Client: How does a small helical binder grip a site where greasy aromatic side chains sit among polar groups and loop backbone? The target is an IrrE N-terminal-like domain-containing protein from Burkholderiaceae.

Target sequence: MSDADNRPYVMRGNRVAHRSAIEIVQSAETFCRLFRVSRKTRRDIAKFIESLSTRSICIDLIEDHKWLWFTDAICSPETFTILVPESTYTKACNGDETAISTICHEIGHLVLAHKAVLHNEKSAKPLQGEDAEWQADAFADYLMARMGMTPSTQLTLDFRDEE

Starting minibinder: GRSREELEAAFEDMFDRIVDLLSDHISVNPEMVLRLIADFADSLLTDDDARREVRELADRFARDNPDPSLDDVRAAMDQFIDVVAR

Consultant: It has to cover nonpolar surface without stranding polar groups that would otherwise bond to water. All structures and binding effects here are computed predictions, with no experimental measurement behind them.

Client: Each trial builds on the best design so far. What about F40M? The binder's Phe40, in helix 2, rests against the target's Trp69 and Phe70.

Consultant: It is predicted to be strongly deleterious. Met40 finds no stable partner, and the binder shifts, losing helix 1 contacts with target Trp67, Leu68 and Phe70. A flexible chain probably cannot replace a flat ring against these aromatics.

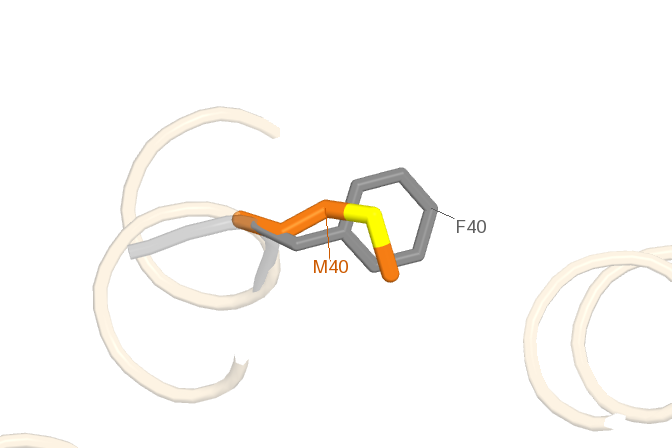
F40M with the old binder overlaid on the new pose, the old side chain gray and the new orange; target residues, blue in other close-ups, are too distant to appear. Throughout, dashed lines are the polar contacts of just the one model drawn; the text counts only contacts that most of the models share.

Client: And M32L? Met32, in helix 2, lies against target Ser76.

Consultant: The predicted effect is positive, and the mutation is kept. Leu32 contacts target Ile74, though binder Ile26 loses Ser76. A branched hydrocarbon plausibly fits that nonpolar strand residue better.

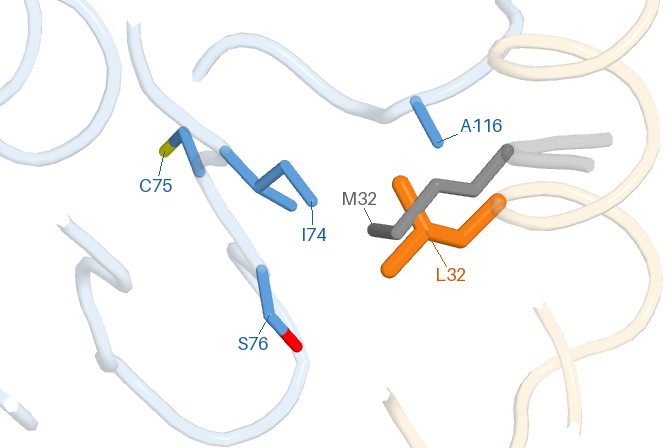
M32L beside target Ile74, Cys75, Ser76 and Ala116.

Client: Consider M14Q, L21A and E31Y together. In helix 1, Met14 touches target Phe70, and Leu21 touches Trp67 and Leu68. Binder Glu31 sits near the target's similarly charged Glu78.

Consultant: The combination is predicted to be strongly deleterious. The binder repositions: Gln14 hydrogen bonds to the target's Leu68 backbone, Ala21 meets Trp69, and Tyr31 reaches Ala116 and Val117. Lost nonpolar coverage may outweigh any relief of repulsion, but the three effects are entangled.

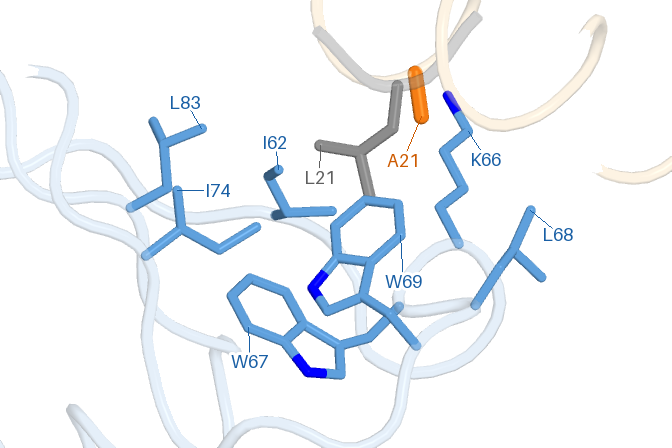
L21A amid target residues including Trp67, Leu68 and Trp69.

Client: How about F40V with R63L? Phe40 contacts the target's Trp69 and Phe70, while Arg63, in helix 3, grazes its His119.

Consultant: The predicted effect is strongly negative. Val40 still touches both rings and Leu63 meets target Leu118, so the contacts offer little explanation. Valine's small size and poor helix propensity might matter, as might the lost arginine.

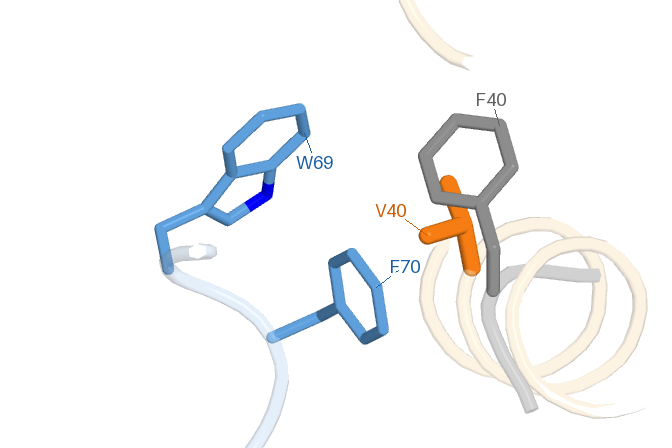
F40V with target Trp69 and Phe70.

Client: What does I26Q do? Ile26, in a binder loop, sits against target Thr79 and Thr81.

Consultant: It is predicted to be neutral and is not kept. Gln26 retains both contacts, reaches target Leu83, and hydrogen bonds to Ser76 and Thr79. Those bonds may only repay the cost of shedding water.

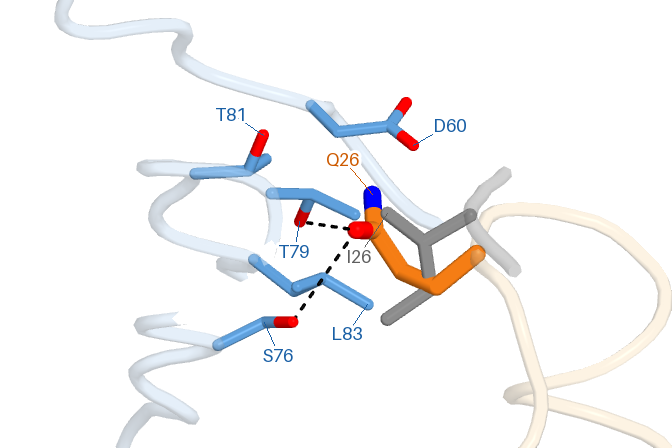
I26Q near target Ser76, Thr79, Thr81 and Leu83.

Client: Take L22K, L32N and S43L. Leu22 brushes target Ile74 and Leu83, Leu32 contacts Ile74, and Ser43 contacts Trp69.

Consultant: This set is predicted to be strongly deleterious, and no reliable binding arrangement emerges. Placing a charge and an amide near Ile74 could be costly, or Leu43 could crowd Trp69.

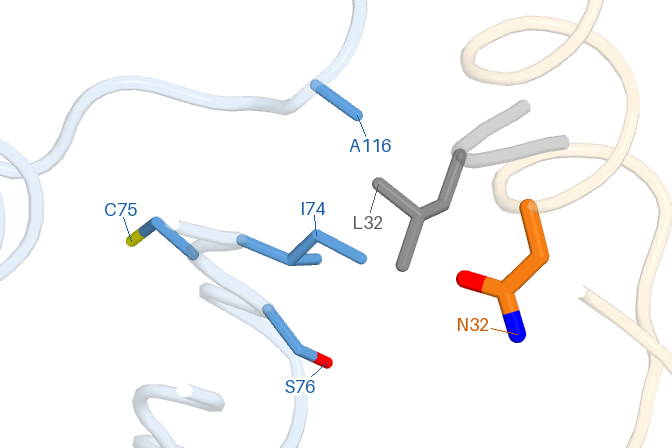
L32N overlaid on the earlier pose, near target Ile74 and Ser76.

Client: What about F40Y with S43A? Both binder residues touch target Trp69, and Phe40 also touches Phe70.

Consultant: The pair is predicted to be beneficial and joins M32L in the best design so far. Both positions keep their partners, and binder Leu44 now reaches Trp69. Tyrosine preserves the ring while alanine favors a helix, so either could be responsible.

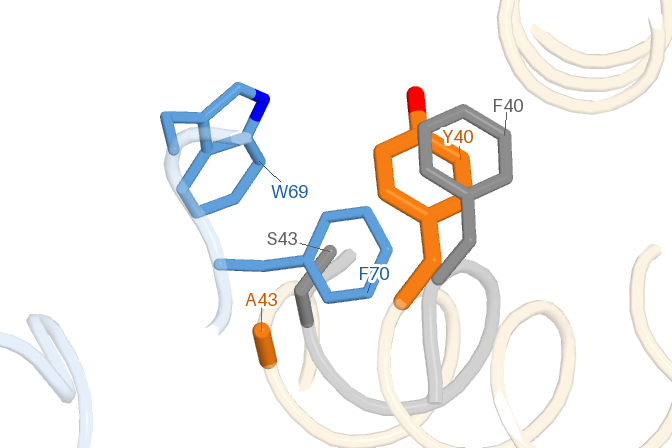
F40Y and S43A with target Trp69 and Phe70.

Client: And M14Q by itself, where Met14 lies against target Phe70?

Consultant: Its predicted effect is strongly negative. Gln14 merely skims target Leu68, and the binder moves, separating its Leu21 from Trp67 and its Leu32 from Ile74. Methionine's nonpolar contact seems to hold helix 1 in place. This mutation could also account for the earlier triple's result.

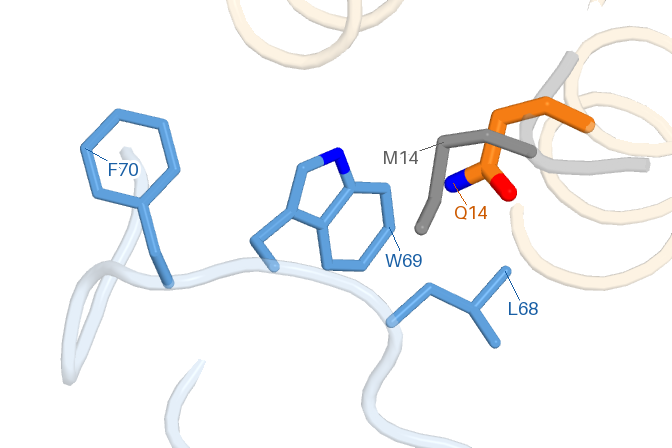
M14Q near target Leu68, Trp69 and Phe70.

Client: How does I26V fare, given Ile26's contacts with target Thr79 and Thr81?

Consultant: The prediction is neutral, so Ile26 stays. Val26 touches both threonines and target Ser76. This polar patch apparently accepts a smaller side chain as readily as it does glutamine.

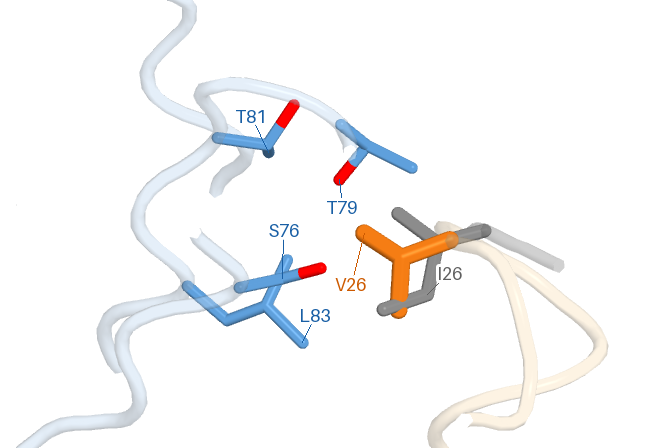
I26V near target Ser76, Thr79 and Thr81.

Client: Consider R55V and D59N, in helix 3. Arg55 hydrogen bonds to the target's Arg12 backbone, and Asp59 lightly touches its Arg15.

Consultant: Together they are predicted to be strongly deleterious, leaving no dependable model of the complex. Valine's side chain cannot hydrogen bond, which may leave the target loop unsatisfied, although Asp59's charge disappears too.

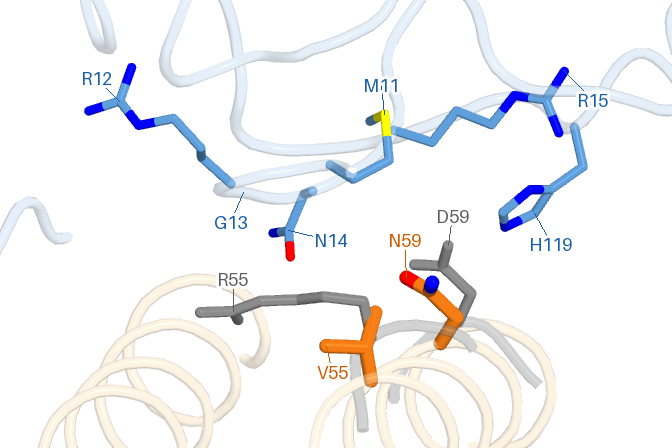
R55V and D59N overlaid on the earlier pose, beside the target loop from Met11 to Arg15.

Client: What of D24E? Binder Asp24 only just reaches target Lys66.

Consultant: It is predicted to be neutral and is left behind. The longer Glu24 forms a salt bridge with that lysine, but water probably competes well for both charges.

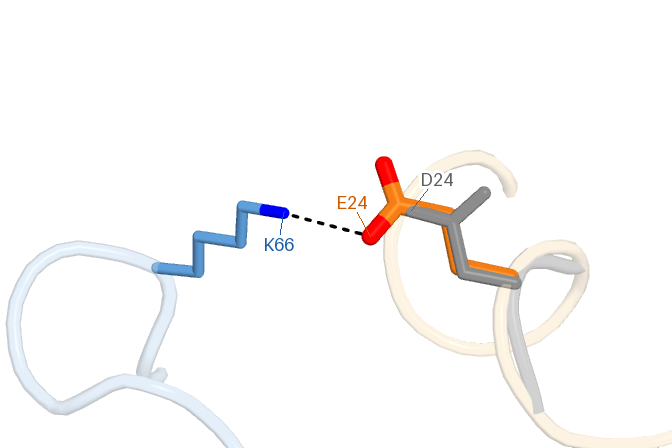
D24E with target Lys66.

Client: Take I26V, R55N and D59N. Ile26 contacts target Thr79 and Thr81, Arg55 bonds to the Arg12 backbone, and Asp59 grazes Arg15.

Consultant: The predicted effect is positive, and all three carry forward. Asn55 hydrogen bonds to the target backbone at Met11 and Gly13, and Asn59 at Gly13 and Arg15. Binder Arg35 gains a bond to target Asn14, and Val26 adds Ser76.

Since I26V alone is neutral, the asparagines are the likelier cause: short amides can both donate to and accept from a backbone. D59N also accompanies R55V, so the residue at 55 appears to matter.

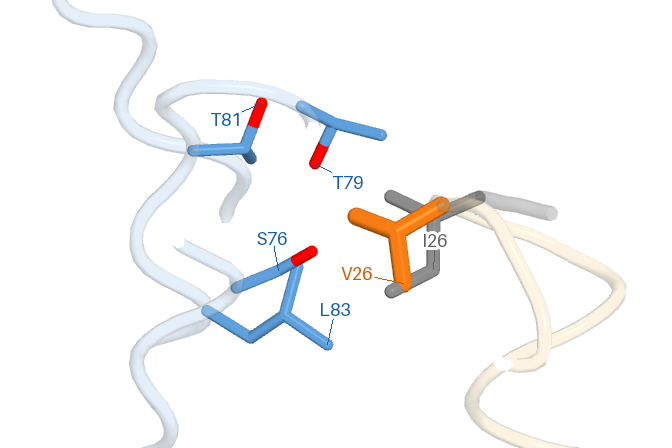
I26V, one of this trial's mutations, near target Ser76, Thr79 and Thr81.

Client: And I18L? Ile18, in helix 1, touches target Phe70.

Consultant: The predicted effect is neutral, and Ile18 remains. Leu18 contacts target Leu68 as well as Phe70, while binder Leu21 loses Ile62. The two isomers seem to offer comparable nonpolar coverage.

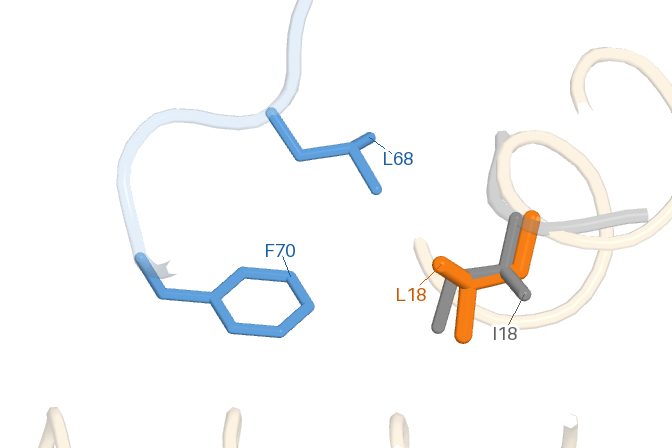
I18L with target Leu68 and Phe70.

Client: How about L22F with V26F? Leu22 brushes target Ile74 and Leu83, and Val26 lies on Ser76, Thr79 and Thr81.

Consultant: They are predicted to be deleterious. Phe22 contacts target Ile74 and Phe26 adds Leu83, but binder Leu32 loses Ile74 and Ile18 loses Phe70. One or both rings may displace useful neighbors.

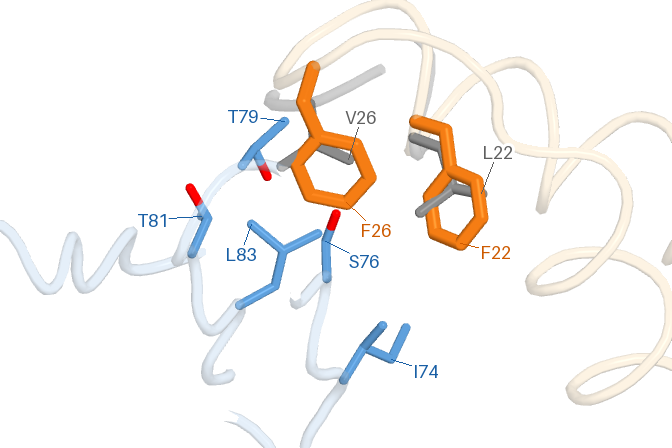
L22F and V26F near target Ile74, Ser76, Thr79, Thr81 and Leu83.

Client: What about L44Y and N55Y? Leu44 touches target Trp69, and Asn55 bonds to the Met11 and Gly13 backbone.

Consultant: The predicted effect is strongly negative. In a shifted complex, Tyr44 hardly reaches target Phe70, and Tyr55 sits against Leu118 without those backbone bonds. Tyrosine may be too bulky at either position.

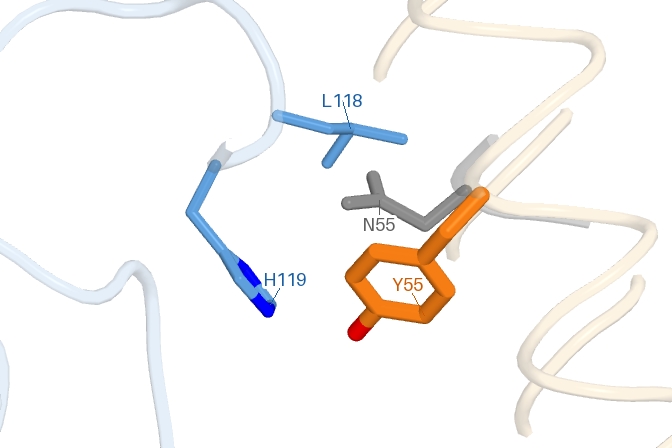
N55Y near target Leu118 and His119, with the old binder overlaid on the new pose.

Client: And E31L with D39E? In helix 2, Glu31 touches target Ala116, and Asp39 touches Phe70.

Consultant: This pair is predicted to be neutral and is not adopted. Leu31 has no lasting partner, while Glu39 keeps target Phe70 and hydrogen bonds to Thr71. The changes may be minor or may cancel.

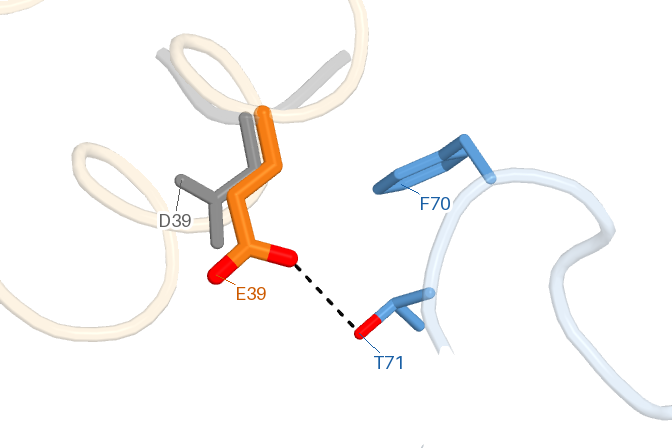
D39E with target Phe70 and Thr71.

Client: What do S27N and L32F do? Ser27, in the binder loop, skims target Glu78 and Thr79, and Leu32 contacts Ile74 and Ser76.

Consultant: They are predicted to be strongly deleterious. Asn27 hydrogen bonds to target Glu78, and Phe32 adds Ala116, so the contacts do not explain the drop. Crowding or loop strain is possible.

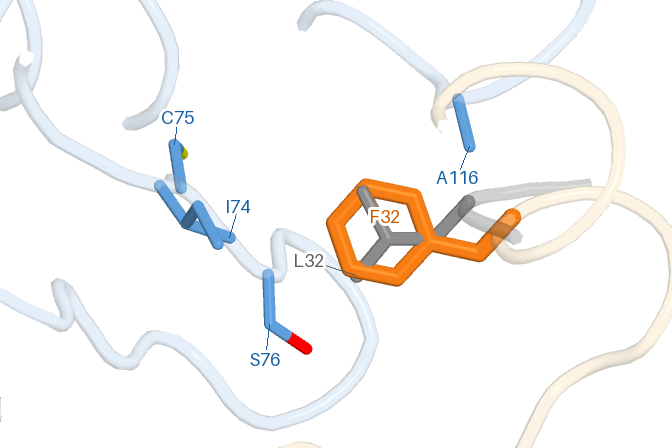
L32F near target Ile74, Ser76 and Ala116.

Client: Which design is best overall?

Consultant: The one carrying I26V, M32L, F40Y, S43A, R55N and D59N. Its predicted binding is far better than the start's, with a confidently modelled interface.

Final sequence: GRSREELEAAFEDMFDRIVDLLSDHVSVNPELVLRLIADYADALLTDDDARREVNELANRFARDNPDPSLDDVRAAMDQFIDVVAR

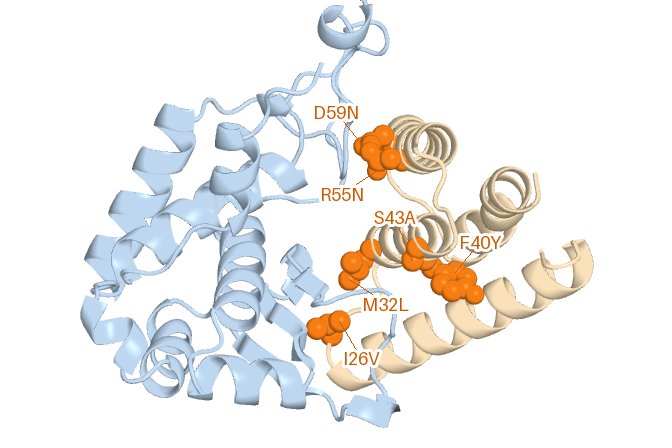
The final complex, with the target pale blue, the binder pale orange and the side chains that differ from the start as orange spheres.

Client: So what does this target want from a binder?

Consultant: The predictions favor nonpolar coverage of the target loop from Trp67 to Phe70, with methionine at binder position 14 and an aromatic ring at 40, supported by Ile18, Leu21, Leu36, Ala43 and Leu44. They favor leucine at 32 against target Ile74, and asparagines at 55 and 59 bonding to the backbone from Met11 to Arg15. Position 26 tolerates isoleucine, valine or glutamine.

They argue against glutamine at 14 and methionine at 40. More tentatively, because the mutations come in groups, they disfavor valine at 40 or 55, polar replacements at 22 and 32, and bulky rings at 22, 26, 32, 44 and 55. An extra salt bridge or hydrogen bond does not by itself ensure a predicted gain.